Client: My target is a PadR family transcriptional regulator: MNTISSDVIRGYIDTIILFLLLNGPSYGYAISKEIREKSDDKYVIKETTLYSAFSRMQKNGYIQSYAGQAENGKKRTYYTITDEGRRHYRDKCEEWVLTKDVIERFITEE

My starting binder is a nanobody: QVQLQESGGGLVQAGGSLRLSCAASGYQLSELYEGWYRQAPGKEREFVAAIVEGVVRLYADSVKGRFTISRDNAKNTVYLQMNSLKPEDTAVYYCAASPPKTPPGPQYWGQGTQVTVSS

The predicted pose of the binder on its target:
Amino acid sequence: MNTISSDVIRGYIDTIILFLLLNGPSYGYAISKEIREKSDDKYVIKETTLYSAFSRMQKNGYIQSYAGQAENGKKRTYYTITDEGRRHYRDKCEEWVLTKDVIERFITEE
Amino acid sequence: QVQLQESGGGLVQAGGSLRLSCAASGYQLSELYEGWYRQAPGKEREFVAAIVEGVVRLYADSVKGRFTISRDNAKNTVYLQMNSLKPEDTAVYYCAASPPKTPPGPQYWGQGTQVTVSS
């Protein structure tokens, strides 16, 4: 199996998106493309899942949206991470470290 | 070694203007992201403006129409032109830049420059 199941990744979708916003603003298509590329095609996020996550994170105060306009007049919604979003990302990273430590005590590689 | 150095802050009356500069050394400003943030005493740091993908300019609603971000690649410098300044703009202004390698968050920050707008 070359793709991660949605059940496995569900708890960390927001964290993945926040990671991509740590280095500055981005937009939906670019975020979707980066998720696919950085996961080596193991995770391809559905458009509905992506925009649902944006809505949830905006409501929770983790990201904000801004209208952007390139020099060629192209308009696009950009998202930037807030300080609360950065704190949430760090909390989820700590949660992952603990989760990995616990689970690895019970998983054996063959 | 990468350094970002802000300059151009100071005391100005409401309605006045200032131009902030952020000079980078040890690092050529990239096409990725360069931005300005600010932090008033007792408040969380907030986004002000950014240049994204080298060409797209983003502004917080509170500064749109009054502030202009620009970049001079030959001088390796990002500018923030601040017009029609208000007392609410009083803050320490920080320059941020994302390096080509991507650990979490804007990796390089300046030490900040104080802007004080008197009524």

Where do they meet?

Consultant: Numbering each chain sequentially, without an antibody scheme, binder Y33, F47, V52, V56 and L58 cover a patch formed by target G24, P25, Y66 and Y78. In the binder's CDR3 loop, S98 hydrogen-bonds to the backbone of target N23, and P104 rests on target F19. Binder framework residues E44 and R45 form salt bridges with target R87 and D83. Every structure and binding verdict here comes from computation rather than measurement.

Client: For the opening round, does E53A, L58G and P104T together at least match the start?

Consultant: No, it is predicted to fall short. The variant has no reliable pose, so its contacts are unknown. Binder E53 only grazes the target, but L58 lies against target P25 and Y78, and P104 against target F19. Losing that nonpolar cover may be the cost.

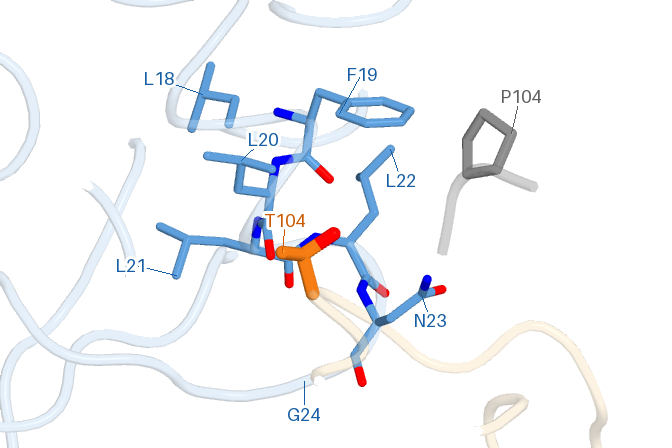
Binder P104T near target F19 and N23, overlaid on the earlier pose, with the old side chain gray, the new one orange and target residues blue. The close-ups each come from a single predicted structure, whose polar contacts are dashed; the text counts only contacts that most of the models share.

Client: Can I order V56T with P100M without losing binding?

Consultant: No, predicted binding drops, and no dependable pose emerges. Threonine puts a hydroxyl where binder V56, in CDR2, meets target Y78, while binder P100 has no steady contact to lose. Either swap could be responsible.

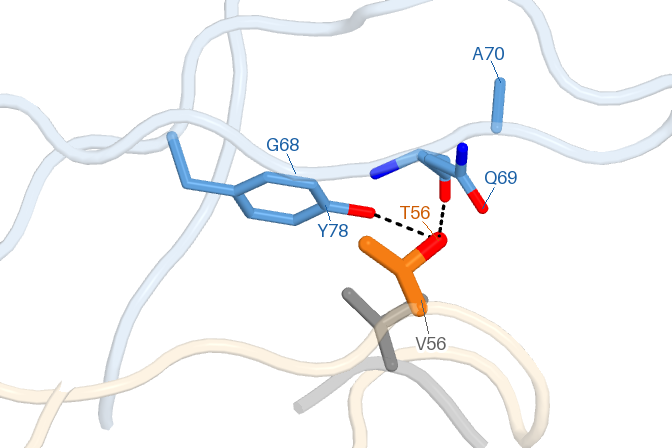
Binder V56T beside target Q69 and Y78.

Client: Would P99V, P103G and P106V tighten or loosen the grip?

Consultant: Tighten it, in the prediction, so all three carry forward. Binder V99 now brushes target N23, binder 106 trades a faint contact with target R86 for one with N23, and binder 103 still has no partner. Such light contacts explain little; shedding three rigid prolines may let CDR3 settle better.

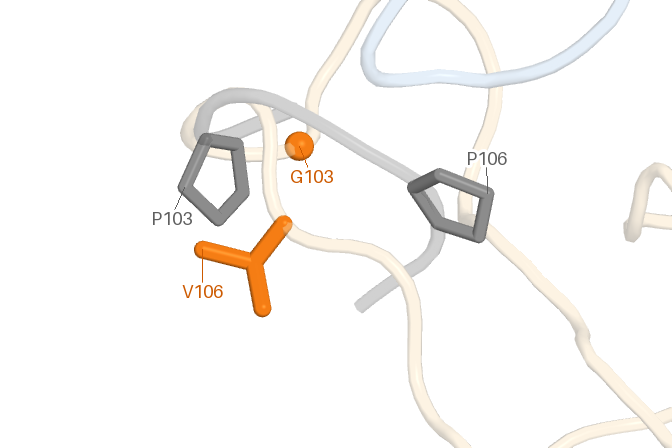
Binder P106V and P103G, with the old binder overlaid on the new pose and no target residue near enough to draw.

Client: Does adding V55G and Q107E measure up to the best design so far?

Consultant: Yes, it is predicted to surpass it, and both stay. Binder Q107 hydrogen-bonds to target R86; glutamate turns that into a salt bridge and also lies against target L22. The charge pairing plausibly outweighs losing binder V55's contact with target E71 and binder R45's backbone hydrogen bond to target D83.

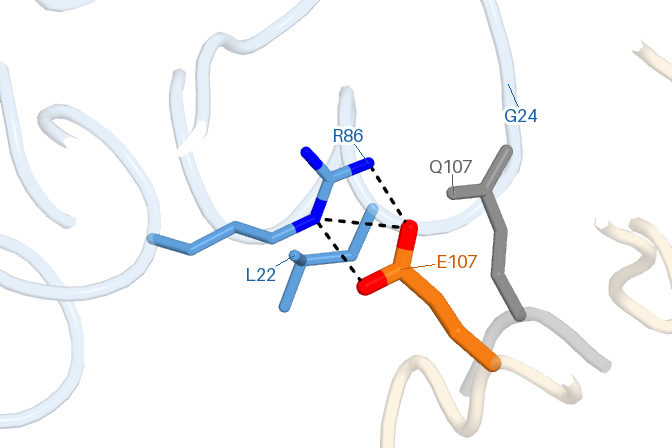
Binder Q107E beside target L22 and R86.

Client: Is T102H, P104F and E107V a safe order?

Consultant: No, binding is expected to drop. Binder H102 grazes target K38, and binder F104 leans on that lysine in place of target F19. Binder V107 reaches target N23 but cannot keep the salt bridge to target R86, a likely cost. Binder R45 and V56 also lose some packing.

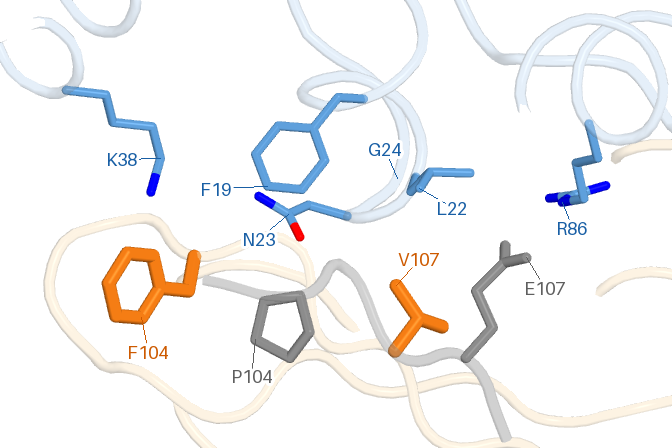
Binder E107V and P104F with target F19, N23, K38 and R86.

Client: What do V56H, S98N and K101N do to the grip?

Consultant: They are predicted to loosen it greatly, leaving no trustworthy pose. Binder K101 has no steady partner, but V56 fits against target Q69 and Y78, and binder S98 bonds to target N23's backbone. Larger side chains may not fit those places.

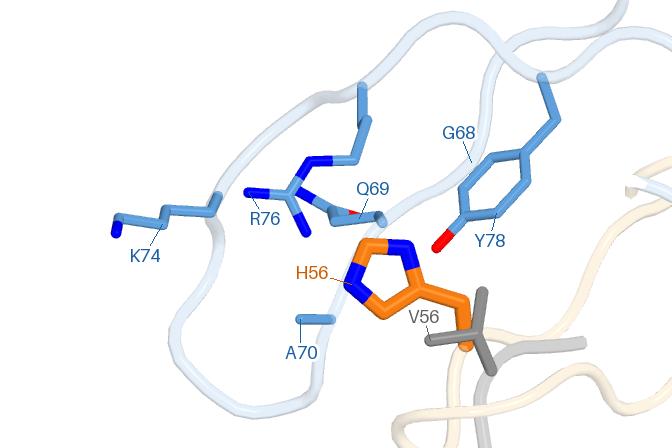
Binder V56H near target Q69, R76 and Y78.

Client: Does G54R with P104M clear the bar?

Consultant: No, it falls far short in the prediction. Binder G54 and P104 only skim target E71 and F19, and the variant cannot be placed confidently, so contacts don't explain the loss. Replacing glycine and proline may alter both loops' shapes.

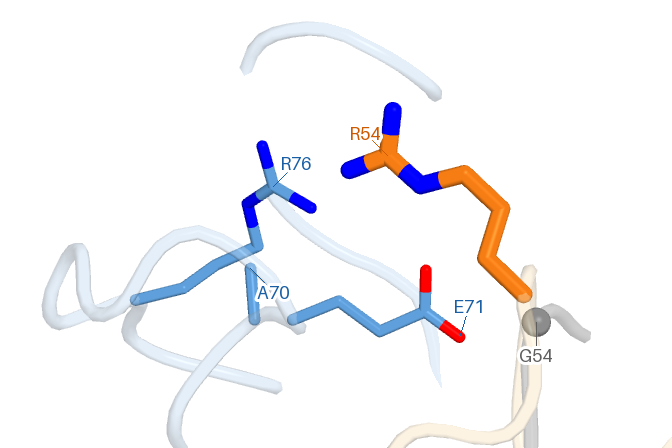
Binder G54R near target A70, E71 and R76.

Client: Can I order Y59I with G105W without worry?

Consultant: No, modelled binding drops. Binder 59 grazes target Y66 either way. Binder G105 lightly touches target F19, L22 and N23, whereas tryptophan presses against F19 and N23. That added contact leaves the decline unexplained.

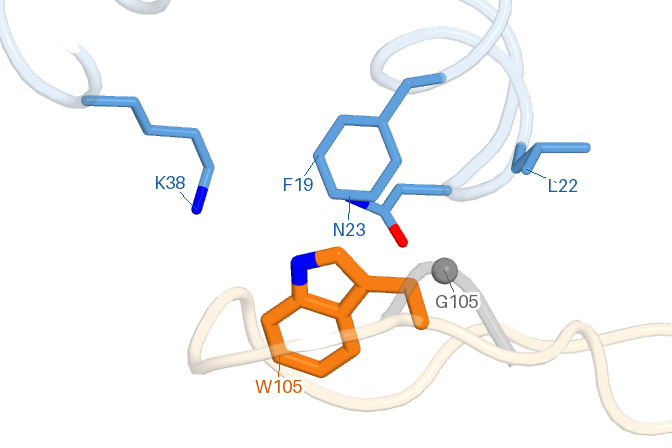
Binder G105W beside target F19, L22 and N23.

Client: Would A50V, G54I and V56I tighten or loosen the hold?

Consultant: Loosen it sharply, by the prediction, with no convincing pose. Beforehand, binder A50 and G54 brush target P25 and E71, and binder V56 sits on target Q69 and Y78. Every swap adds branched bulk, which may crowd CDR2 against this surface.

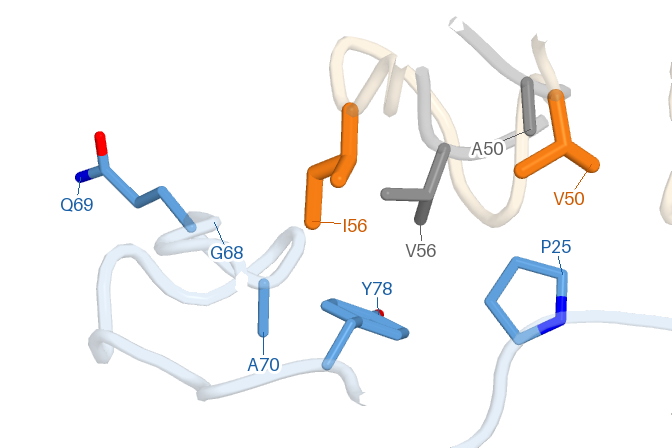
Binder V56I and A50V with target P25, Q69 and Y78.

Client: Is a round of Y33W, L58K and T102H at least as good as the best design so far?

Consultant: No, it is predicted to be far worse, and its placement is uncertain. Tryptophan enlarges the CDR1 residue lying on target G24 and P25, while lysine brings charge where binder L58 covers target P25 and Y78. Either could spoil the fit. Binder T102 has no steady contact to give up.

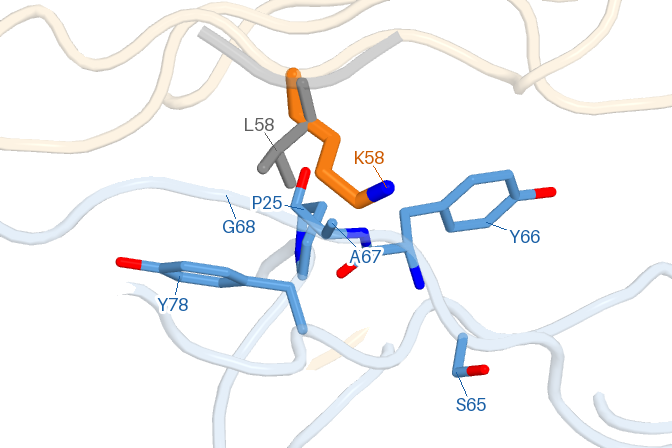
Binder L58K overlaid on the earlier pose, near target P25, Y66 and Y78.

Client: Can I order Y33N, V56S and G105P and keep my binding?

Consultant: Yes, predicted binding improves, and all three carry forward. Binder N33 exchanges tyrosine's contact with target G24 and P25 for packing on target N23 and a hydrogen bond to its backbone. Binder S56 gives up valine's packing for a bond to target Q69's backbone. Binder P105 nestles against target F19, L22 and N23, which glycine only skims, and binder L58 gains target Y66. Small polar groups seem to suit these exposed backbone edges, though no swap can be credited alone.

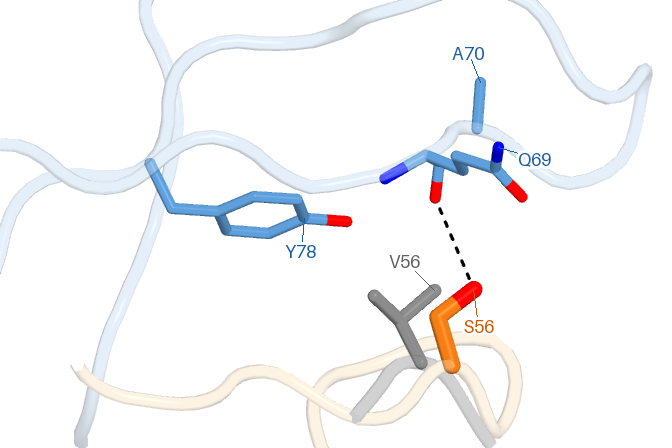
Binder V56S beside target Q69, A70 and Y78.

Client: Tighter or looser with N33S, G54H and L58V?

Consultant: Looser, as modelled. Binder H54 gains packing on target E71, but binder S33 loses the bond to target N23, and binder V58 keeps target Y78 while losing P25 and Y66. Both shorter side chains seem to lack reach. Binder S98's backbone partner also switches from target N23 to L22.

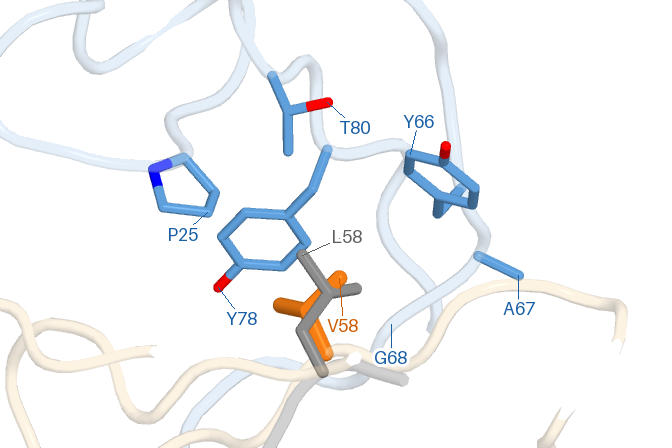
Binder L58V facing target P25, Y66 and Y78.

Client: Does P100M with P104R clear the bar?

Consultant: Yes, it is predicted to surpass it, becoming the best design so far. Binder P100 only brushes target N23; flexible, nonpolar methionine lies across target F19 and N23. Binder V99 gains a backbone hydrogen bond to that asparagine, though binder N33 loses packing there. Binder 104 still just grazes target F19, so the contacts point toward methionine, but its earlier loss alongside V56T suggests context matters.

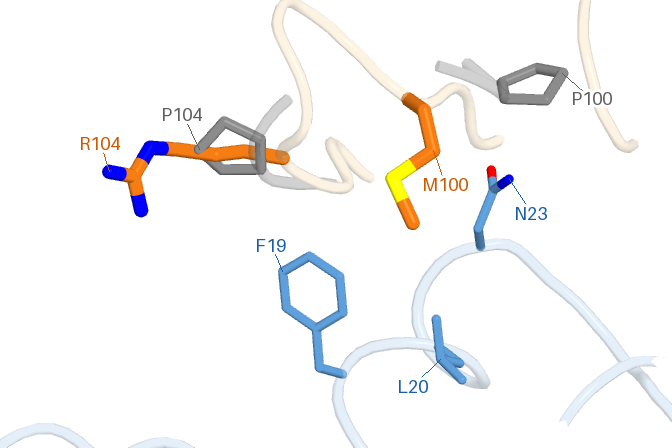
Binder P100M and P104R near target F19, L20 and N23.

Client: Is G54D with L58I safe to order?

Consultant: No, expected binding drops. Binder D54 replaces a faint touch on target E71 with a salt bridge to target R76 and a hydrogen bond to target Y78, and binder I58 keeps leucine's partners. Binder K64 loses its bond to target A67's backbone, but other bonds appear, so the contacts give no clear explanation.

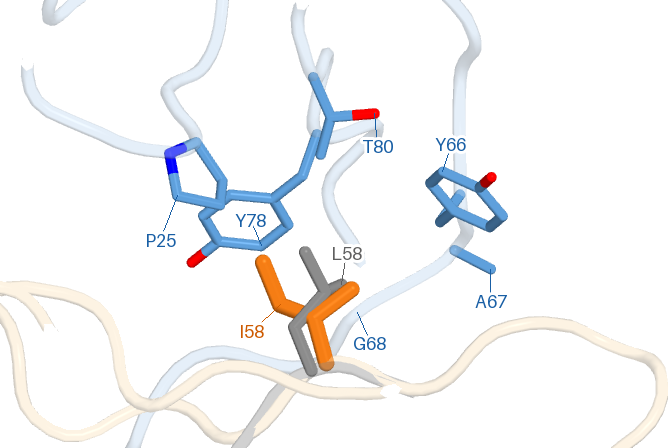
Binder L58I with target P25, Y66, A67 and Y78.

Client: Would G54R with S98G strengthen the grip?

Consultant: No, the predicted grip loosens. Binder R54 forms a salt bridge with target E71, which glycine only grazes. However, binder S98 packs against and hydrogen-bonds to target N23, and G98 hardly touches it. Losing serine's hydroxyl probably outweighs the new charge pair.

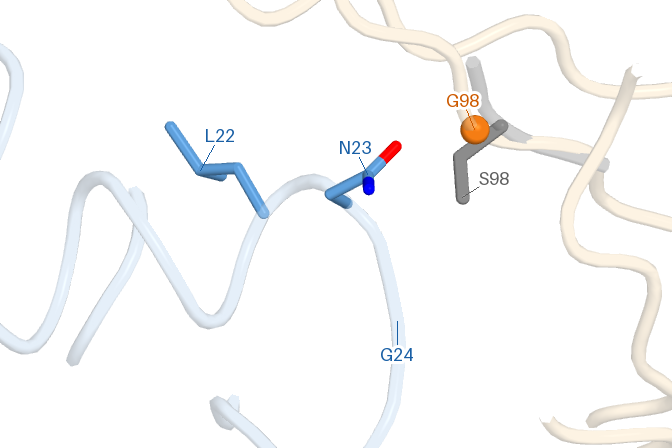
Binder S98G beside target L22, N23 and G24.

Client: Do V99N, M100Y and G103W match the best design so far?

Consultant: No, they are predicted to fall far short, and the pose shifts. Binder N99 and Y100 lose the hold on target N23 and F19, while binder W103 settles on target E37 instead of skimming F19 and K38. Binder N33 also loses a bond to target N23. The large rings may pull CDR3 out of position.

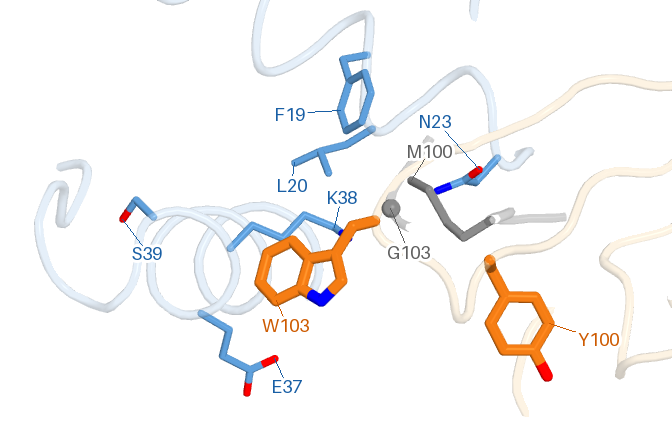
Binder G103W and M100Y with target F19, N23, E37 and K38.

Client: Can I order G54N, L58Y and M100Y without a loss?

Consultant: No, predicted binding drops steeply, with no reliable pose. Binder G54 has little contact, but L58 fits target P25, Y66 and Y78, and binder M100 fits target F19 and N23. Tyrosine may be too broad and rigid for either spot.

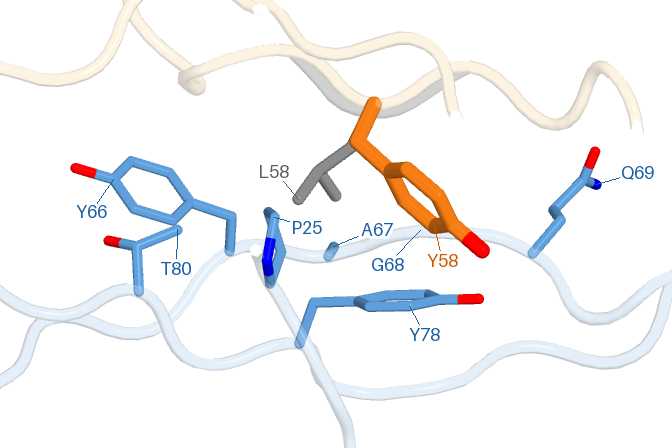
Binder L58Y overlaid on the earlier pose, near target P25, Y66 and Y78.

Client: Would V52L with R57L tighten or loosen things?

Consultant: Neither, likely: predicted binding is about the same, so neither swap is kept. Binder 52 covers target P25 and Y78 as valine or leucine, suggesting some room there, and binder 57 has no steady contact either way.

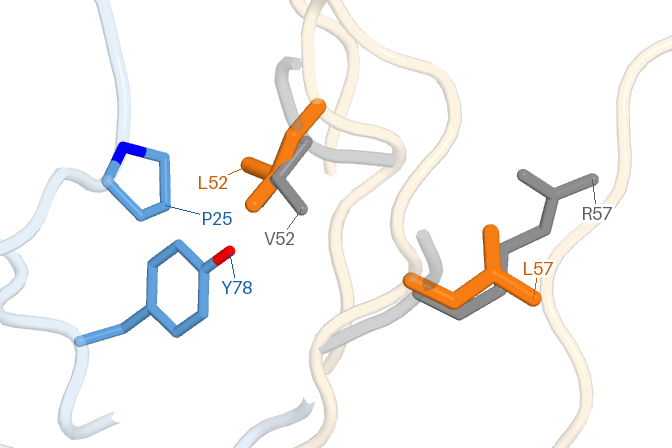
Binder V52L and R57L with target P25 and Y78.

Client: Does a round of S56E, S98G and E107I clear the bar?

Consultant: No, it is predicted to fall short. Binder E56 keeps its bond to target Q69 and adds bonds to target A70 and Y78. But binder G98 loses its bonds to target N23, and binder I107 touches target R86 without a salt bridge. Binder M100 also leaves target F19. The CDR3 losses seem to outweigh the CDR2 gains.

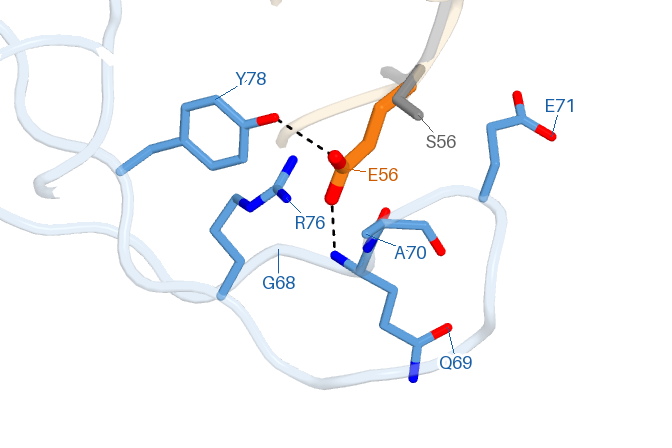
Binder S56E beside target Q69, A70 and Y78.

Client: Which design is best overall?

Consultant: The one carrying Y33N, V55G, V56S, P99V, P100M, P103G, P104R, G105P, P106V and Q107E. It is predicted to bind far better than the start, with a confidently modelled interface.

Its sequence is: QVQLQESGGGLVQAGGSLRLSCAASGYQLSELNEGWYRQAPGKEREFVAAIVEGGSRLYADSVKGRFTISRDNAKNTVYLQMNSLKPEDTAVYYCAASVMKTGRPVEYWGQGTQVTVSS

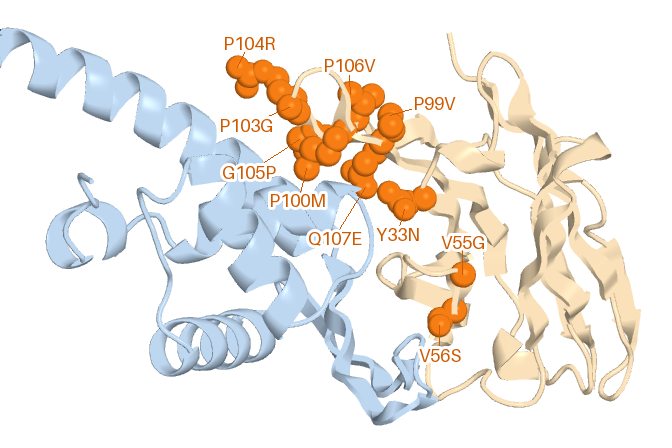
The whole final complex, with the target pale blue, the binder pale orange and side chains that differ from the start as orange spheres.

Client: So what does this target want from a binder?

Consultant: The swaps all come in groups, so individual preferences are inferences. Around target N23, the predictions favor hydrogen bonds from binder N33, S98 and the backbone of V99. Beside these, they favor nonaromatic, nonpolar side chains, binder M100 and P105, over target F19 and L22. Charges pair up nearby: binder E107 with target R86, and binder R45 with target D83.

On the target's P25, Y66 and Y78 patch, they favor binder L58, supported by F47, A50, A60 and valine or leucine at 52, with a small polar binder S56 reaching target Q69's backbone.

They disfavor every tested combination that replaces binder G54, L58 or S98, removes the charge at 107, or adds aromatic rings between 100 and 105. Extra contacts at the rim do not appear to compensate for disturbing the bonds around target N23 or the fit over P25.